The target was a TetR family transcriptional regulator from Streptomyces. Its binding site was a largely helical surface in which nonpolar side chains lay between charged residues and an adjoining loop.

Target sequence: MDDAWEGFCRYLEKLCQLQACDRAFNDLVSARLPLHVAGREMYERAKELCIQIMRNAQEQGVLRGDVTAQDIAFVIWSQAGIIRATRTIAPQAWRRHLHLMLDAFRTDGAHELPEPPLTSQQVDQTLVTLECTEEDCREQS

Starting sequence of the 65-residue minibinder: SIKEELEELIEEAREEFEEMVEKALKRSKNRAVRRRLLIYLLAVFRFFLAFLEVLLDILEDDEDD

Predicted complex (target, then binder):
């Protein structure tokens, strides 16, 4: 608790470890499992806790100030793909990628990023698109 | 203590999860739909608990001096 960077790292490692150990959890956090109304409130509470850990590390100056919750979502989404692709070949490979991303999130050594982060509305639109099956979306486009 | 408060919050979350599961299962009689809903709700519960479990791990490290 005294080191917000340590808390941020432990939380992301915990989430990614759950992704590696639980297929349903991996599908939930990577938007492959549609959010059901019955669990929506608890899911939103979980997202708020993730944001709180990120913001606490930013307030201490250890996590770069230009990272948003949407960038954390990209880490989780990309980790989901790595975990699925390497599960039987190298089941711990996701740890290497995670630690590269953690190094990139430190304030020290950070350089200006191209492109702004996604807005909250753009994230919501992305989730709606991901919840459509490719077949459903193809018929409409 | 903070640790005891966190353990109580985890227990409260477990009770909320059990109530949510029971309520949701009453909405459907189809076995396959109920199974998928249970899997989904368990995943949501684990997502919520991940934060609290990290906090407990940190507090246990501090106590081990």
């Amino acid at each position: 608790m005294d080191d917000a960077w340590e808390g941020f790292c432990r939380y992301l490692e915990k989430l990614c470890q759950l992704q590696a150990c639980d297929r349903a959890f991996n599908d939930l956090v990577s938007a492959r499992l549609p959010l059901h109304v019955a669990g929506r409130e608890m899911y939103e509470r979980a997202k708020e806790l993730c944001i709180q850990i990120m913001r606490n590390a930013q307030e201490q100056g250890v996590l770069r100030g230009d990272v948003t919750a949407q960038d954390i979502a990209f880490v989780i989404w990309s980790q989901a793909g790595i975990i699925r692709a390497t599960r039987t070949i190298a089941p711990q490979a996701w740890r290497r990628h995670l630690h590269l991303m953690l190094d990139a999130f430190r304030t020290d050594g950070a350089h200006e990023l191209p492109e702004p982060p996604l807005t909250s509305q753009q994230v919501d639109q992305t989730l709606v698109t991901l919840e459509c099956t490719e077949e459903d979306c193809r018929e409409q486009s | 203590s903070i640790k005891e408060e966190l353990e109580e919050l985890i227990e409260e979350a477990r009770e909320e999860f059990e109530e949510m599961v029971e309520k949701a299962l009453k909405r459907s009689k189809n076995r396959a739909v109920r199974r998928r809903l249970l899997i989904y709700l368990l995943a949501v519960f684990r997502f919520f608990l991940a934060f609290l479990e990290v906090l407990l791990d940190i507090l246990e490290d501090d106590e081990d001096d």

The binder initially engaged the site mainly through its second helix, which ran from the target's Leu33–His36 loop, across Phe25, Met42 and Leu49, to Tyr11 and Arg10. All structures and outcomes here were computed, and no affinity was measured. Each candidate was made from, and compared with, the current lead, meaning the best design up to that point.

## Candidate 1: Y40W

Y40W enlarged the binder's Tyr40, which lay against target Leu28, Leu33, Leu35, His36 and Gly39 and formed a hydrogen bond with the His36 backbone. Predicted affinity decreased, and no reliable binding pose emerged. The bulkier indole may have fitted poorly beside the loop.

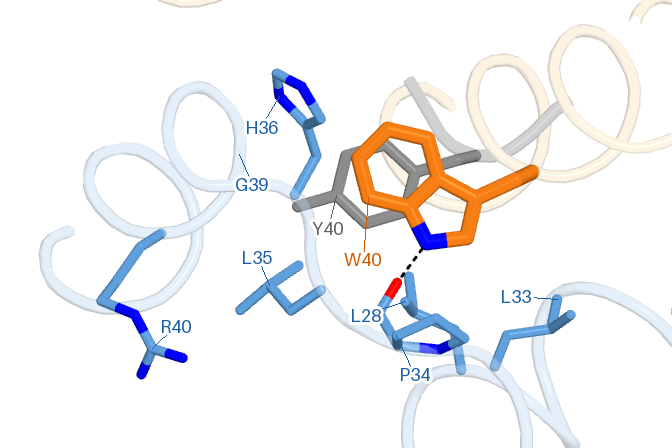
Y40W is shown with the old side chain in gray, the new one in orange and target residues, including Leu28, Leu33 and His36, in blue. Dashes in these pictures mark polar contacts in a single prediction; some don't hold up in repeat predictions, and the text doesn't count them.

## Candidate 2: F47W and L55F

F47W altered a ring that touched target Leu15, Phe25, Tyr43, Ala46 and Lys47, while L55F replaced a leucine beside target Met1. The pair lowered predicted affinity and left the binder's placement uncertain. Crowding at the closely surrounded position 47 was plausible, although neither mutation was tested alone.

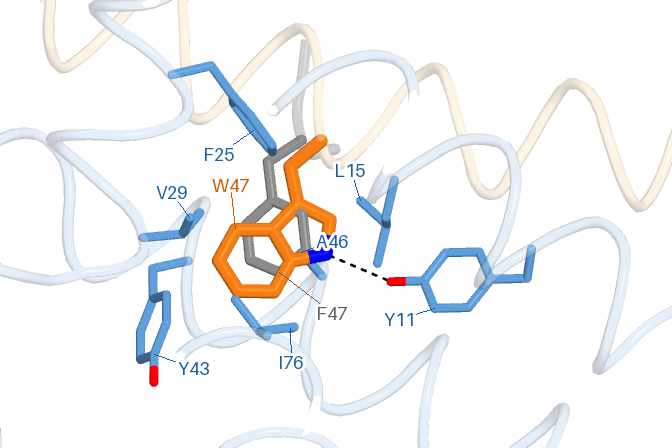
F47W is shown among target residues including Leu15, Phe25 and Tyr43.

## Candidate 3: L37M and F45M

L37M and F45M put methionines where the binder had contacted target His36 and Met42, respectively. Predicted affinity fell. The complex could not be modelled with confidence, but the flexible replacements may have offered a less well-defined packing surface.

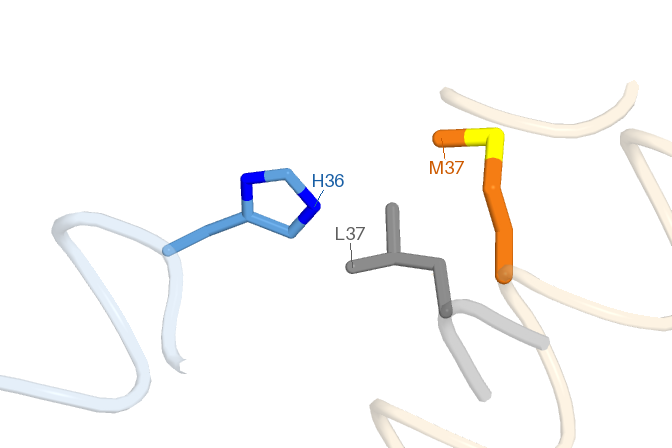
L37M is shown beside target His36.

## Candidate 4: Y40R and F45M

Y40R placed a positive charge where tyrosine had met the target loop, and F45M removed the ring next to target Met42. A decrease in predicted affinity followed, with no dependable pose. Arginine may have been too long or too costly to bury, though F45M, shared with the previous candidate, could also have been responsible.

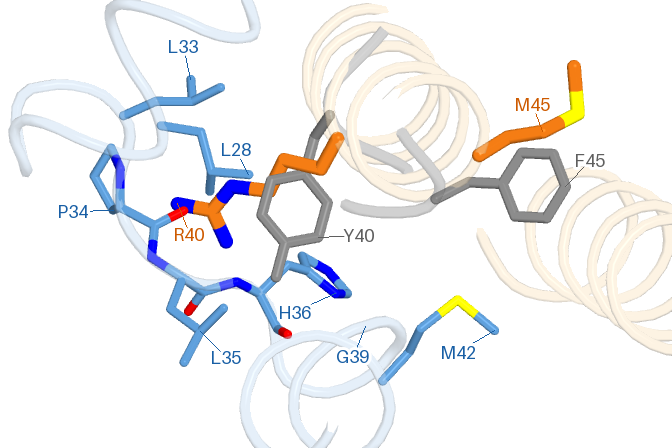
Y40R and F45M are overlaid on the current lead's pose, near target Leu33, His36 and Met42.

## Candidate 5: V44P and D57S

V44P replaced a valine nestled against target Leu28, Met42 and Tyr43, and D57S removed an aspartate that only grazed target Arg10. Predicted affinity decreased, and the new contacts could not be established. Proline lacks a backbone amide hydrogen and probably disturbed the binding helix.

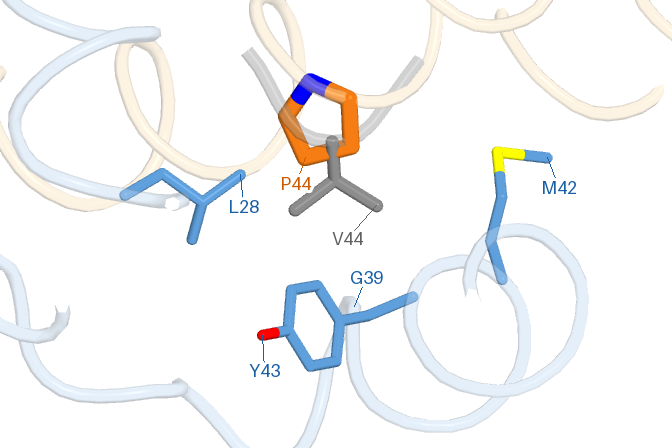
V44P is overlaid on the current lead's pose, with target Leu28, Gly39, Met42 and Tyr43.

## Candidate 6: L41N and L55I

The binder's Leu41 contacted target Ala38, and its Leu55 contacted target Met1. Introducing L41N and L55I reduced predicted affinity. No trustworthy pose was obtained; exchanging a nonpolar contact for asparagine's amide seemed the likelier cause, but the two effects were not separated.

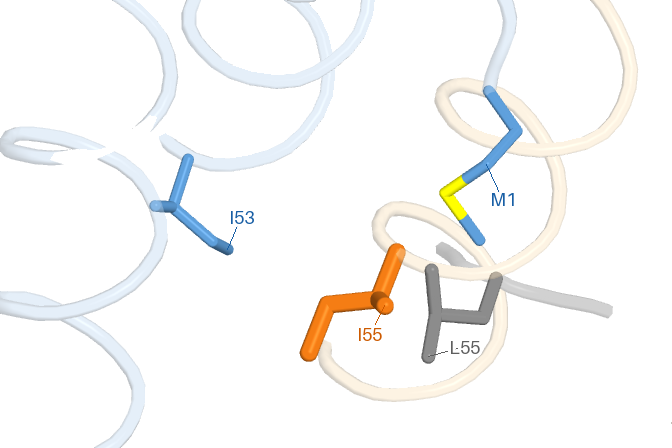
L55I is overlaid on the current lead's pose, near target Met1 and Ile53.

## Candidate 7: R27A and L55K

R27A shortened a binder loop residue in marginal contact with target Val37, while L55K introduced a charge beside target Met1. Predicted affinity was essentially unchanged, and the current lead was retained. Neither new residue made a persistent target contact, and binder Glu16 came near the similarly charged target Glu41. The original contacts apparently contributed little.

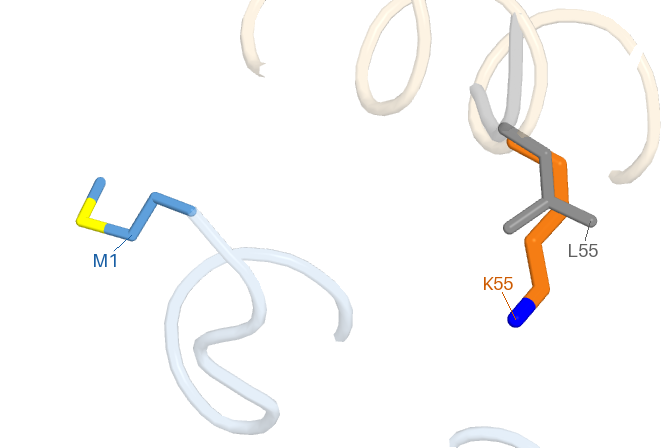
L55K is shown with target Met1.

## Candidate 8: A24S

A24S added a hydroxyl to an alanine in the binder's first helix that brushed target Ala38. This single mutation decreased predicted affinity and left the pose unresolved. So faint a contact did not explain the result, although serine's lower helix propensity might have mattered.

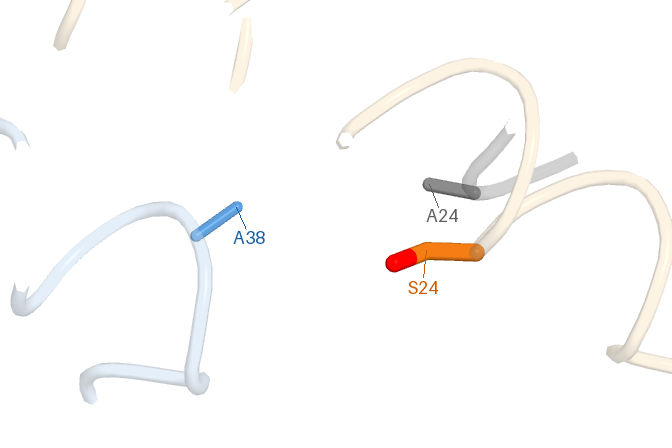
A24S in the binder is shown beside target Ala38.

## Candidate 9: M20H and D61Y

M20H changed a first-helix methionine resting on target Ala38, and D61Y replaced the salt-bridge partner of target Arg10. Predicted affinity declined, and the model gave no reliable arrangement. Loss of nonpolar packing, of the charge pair, or of both could have accounted for this.

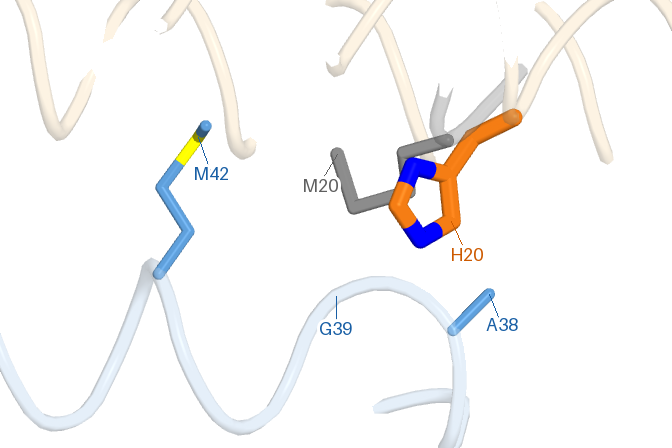
M20H is shown with target Ala38, Gly39 and Met42.

## Candidate 10: M20T and V44F

M20T shortened the side chain next to target Ala38, while V44F enlarged the one among target Leu28, Met42 and Tyr43. The result was lower predicted affinity and an uncertain pose. A phenyl ring may have exceeded the space at position 44, and threonine may have packed less well than methionine.

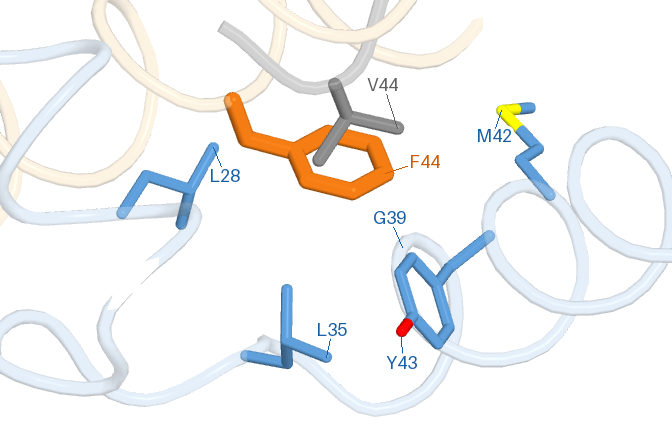
V44F is shown among target residues including Leu28, Met42 and Tyr43.

## Candidate 11: A43M and D57S

A43M lengthened an alanine facing target Ala24, Phe25 and Leu28; it was paired with D57S, at the fringe of target Arg10. Predicted affinity decreased. No convincing pose was available, but an alanine with such close neighbours probably left little room for methionine. A contribution from D57S could not be excluded.

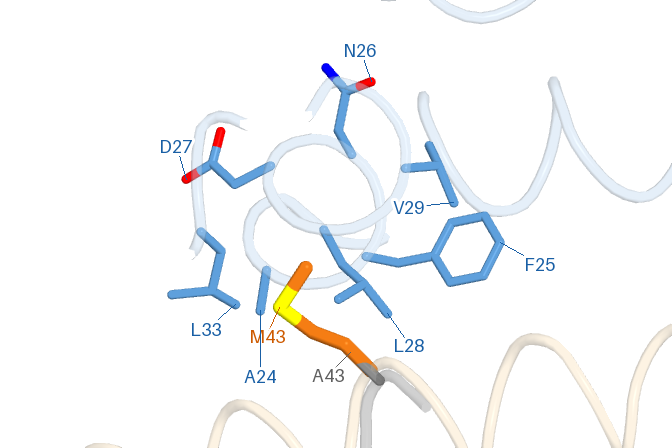
A43M is overlaid on the current lead's pose, near target Ala24, Phe25 and Leu28.

## Candidate 12: Y40Q and F48Y

Y40Q exchanged the ring at the target loop for a neutral amide. F48Y added a hydroxyl to the ring lying against target Met42, Arg45, Ala46 and Leu49. Predicted affinity increased greatly, and this candidate became the current lead.

Binder Gln40 contacted target Leu33 and Pro34 and preserved the hydrogen bond to the His36 backbone. Binder Tyr48 kept its predecessor's neighbours, while Val44 gained contact with target Gly39. The slimmer glutamine may have let the helix settle closer, and tyrosine offered a polar group near target Arg45, but neither mutation could be credited alone.

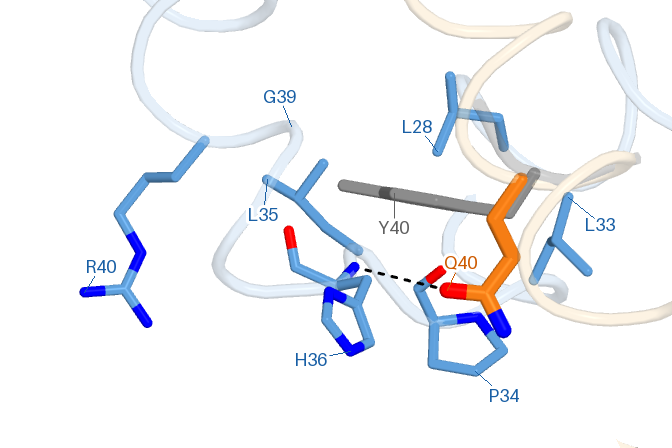
Y40Q is shown with target residues including Leu33, Pro34 and His36.

## Candidate 13: F51L

F51L reduced the size of a side chain that touched target Tyr11, Leu49 and Ile53. Predicted affinity rose, and the mutation was carried forward.

Leucine retained target Tyr11 and Leu49, gave up Ile53, and reached Leu15, Ala46 and Cys50. Nearby, binder Phe47 exchanged target Lys47 for Cys50. Binder Gln40 now rested against target His36 without its hydrogen bond, and binder Ile58 lost a contact with target Arg10. The branched leucine probably fitted between the target helices better than a flat ring, outweighing these losses.

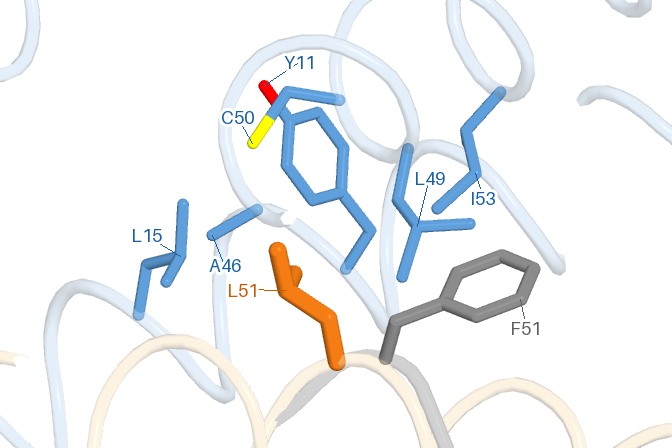
F51L is shown with target Tyr11, Leu15, Ala46, Leu49, Cys50 and Ile53.

## Candidate 14: M20Y

M20Y replaced a methionine that, in the current lead, leaned on target Met42. Predicted affinity dropped sharply, and the binder could not be placed confidently. Together with the histidine and threonine candidates, this suggested that the position suited a flexible, nonpolar side chain.

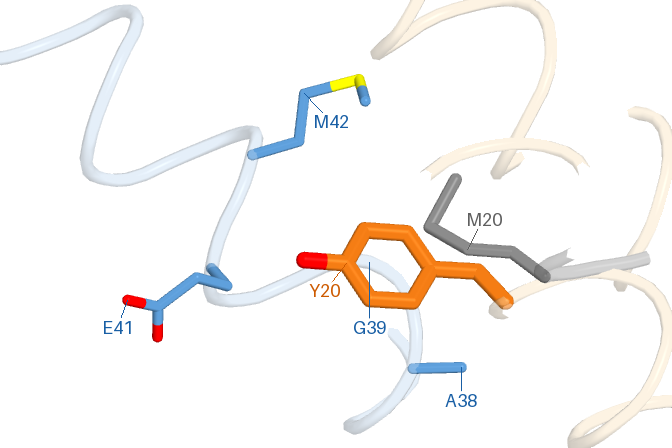
M20Y is shown with target Ala38, Gly39, Glu41 and Met42.

## Candidate 15: F45I and Y48D

F45I removed a ring beside target Met42, and Y48D removed another spanning target Met42, Arg45, Ala46 and Leu49. There was a large decrease in predicted affinity, with no credible pose. Although aspartate could in principle pair with Arg45, the loss of so much nonpolar surface probably dominated.

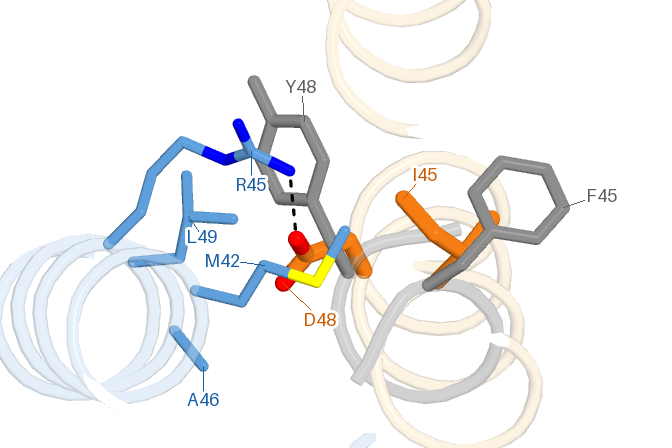
Y48D and F45I are shown with target Met42, Arg45, Ala46 and Leu49.

## Candidate 16: I58M and D62R

Near the binder's C-terminus, I58M altered a contact with target Gly7, and D62R reversed the charge of a residue with no stable target partner. Predicted affinity increased, and both mutations entered the current lead.

Binder Met58 stayed against Gly7, while Arg62 made only glancing contact with target Asp3. A better charge match with the target's acidic N-terminus was possible, but the contacts gave no clear explanation.

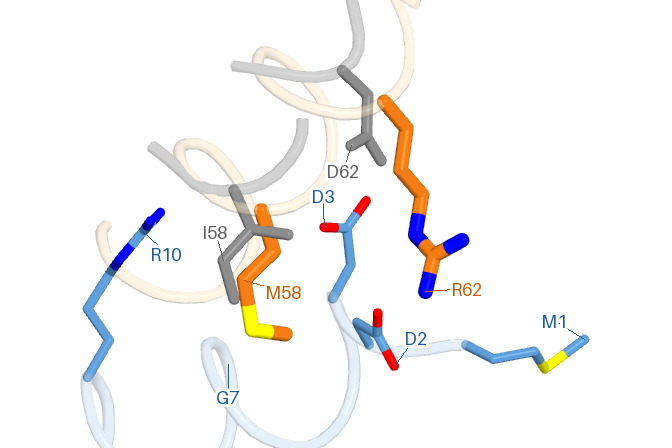
I58M and D62R are shown with target residues including Asp3, Gly7 and Arg10.

## Candidate 17: L37I and A50V

L37I changed the branching of a residue touching target His36, and A50V enlarged an alanine then adjacent to target Lys14. Together they raised predicted affinity and were kept.

Binder Ile37 remained on His36, and Val50 reached target Leu18. Binder Ile39, Leu41 and Val44 gained contacts with target Leu33, His36 and Leu28, respectively. Binder Leu51 lost target Leu15, however, and binder Glu53 lost its salt bridge to target Lys14. Improved packing along the helix may have compensated, though each mutation's share was unknown.

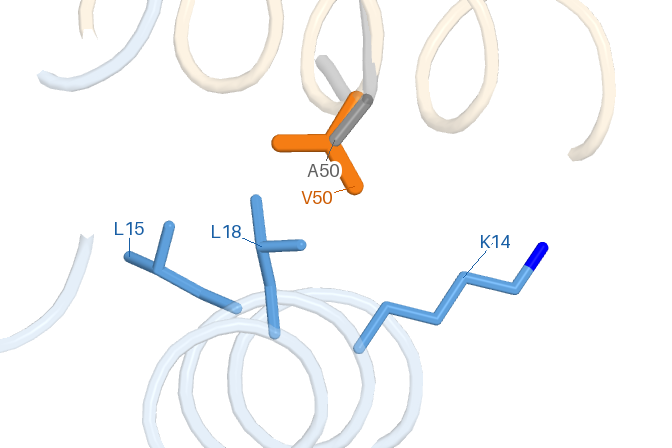
A50V is shown with target Lys14, Leu15 and Leu18.

## Candidate 18: F47Q and E53D

F47Q replaced the ring enclosed by target Leu15, Phe25, Tyr43, Ala46 and Cys50, while E53D shortened a glutamate that no longer had a lasting target contact. Predicted affinity decreased markedly, and the pose became unreliable. A polar amide was probably a poor substitute for phenylalanine in this hydrophobic pocket.

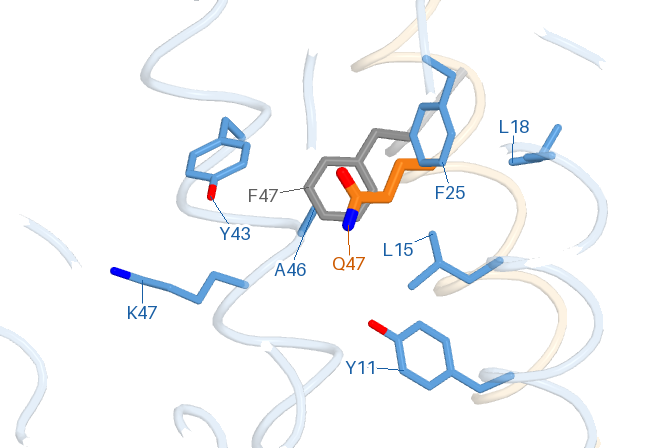
F47Q is shown among target residues including Leu15, Phe25, Tyr43 and Ala46.

## Candidate 19: A32R and E53D

A32R and E53D changed two second-helix residues, neither in consistent contact with the target. Predicted affinity stayed about level, so neither was adopted. Binder Arg32 remained unengaged, Asp53 formed a salt bridge with target Lys14, and binder Met20 gained contact with target Ala38. The new charge pair appeared to add little, and the tolerance of E53D here pointed to F47Q as the cause of the preceding decrease.

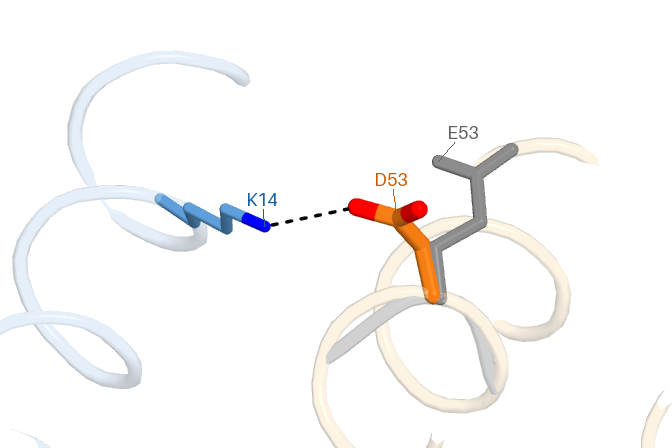
E53D is shown with target Lys14.

## The resulting design and the target's preferences

The best design overall was candidate 17, which carried L37I, Y40Q, F48Y, A50V, F51L, I58M and D62R. Its interface was modelled confidently, and its predicted affinity was far above that of the starting design.

Final sequence: SIKEELEELIEEAREEFEEMVEKALKRSKNRAVRRRILIQLLAVFRFYLVLLEVLLDMLEDREDD

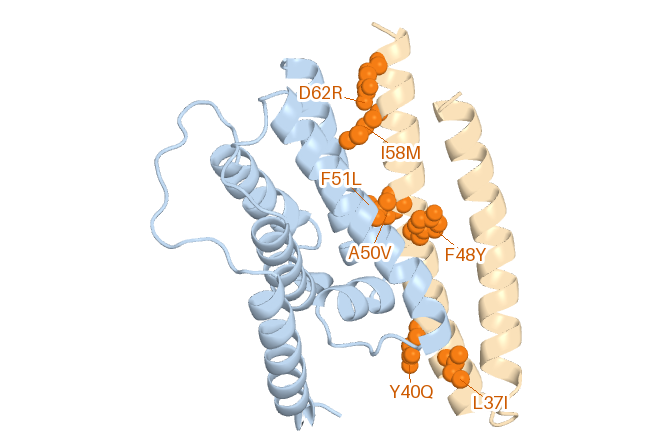
The final complex is shown with the target in pale blue, the binder in pale orange and side chains that differ from the start as orange spheres.

The predictions favored an intact helix with a closely fitted nonpolar face. At its centre, binder Phe47 occupied the pocket around target Phe25 and Tyr43, flanked by the small Ala43 and Val44 and the aliphatic Val50 and Leu51 of the binder. Leucine at position 51 was the only improvement isolated by a single mutation. Binder Met20, Phe45 and Tyr48 covered target Met42, while binder Ile37, Gln40 and Leu41 met the target loop.

Polar contacts bordered this core. In the final model, binder Gln40 again formed a hydrogen bond with the target's His36 backbone, and Tyr48 formed one with target Arg45. Binder Glu16, Arg46, Asp57 and Asp61 paired with target Arg45, Asp22, Lys14 and Arg10, respectively, although the value of these salt bridges was not individually tested.

The predictions disfavored tryptophan at binder position 40, tyrosine at 20 and serine at 24. With the caution due to paired mutations, they also argued against extra bulk at 43, 44 or 47, proline within the binding helix, loss of the ring at 45, and amide or acidic replacements at 41, 47 or 48. Overall, they favored side chains matched to the available space, with hydrophobic groups in the centre and polar groups at the rim.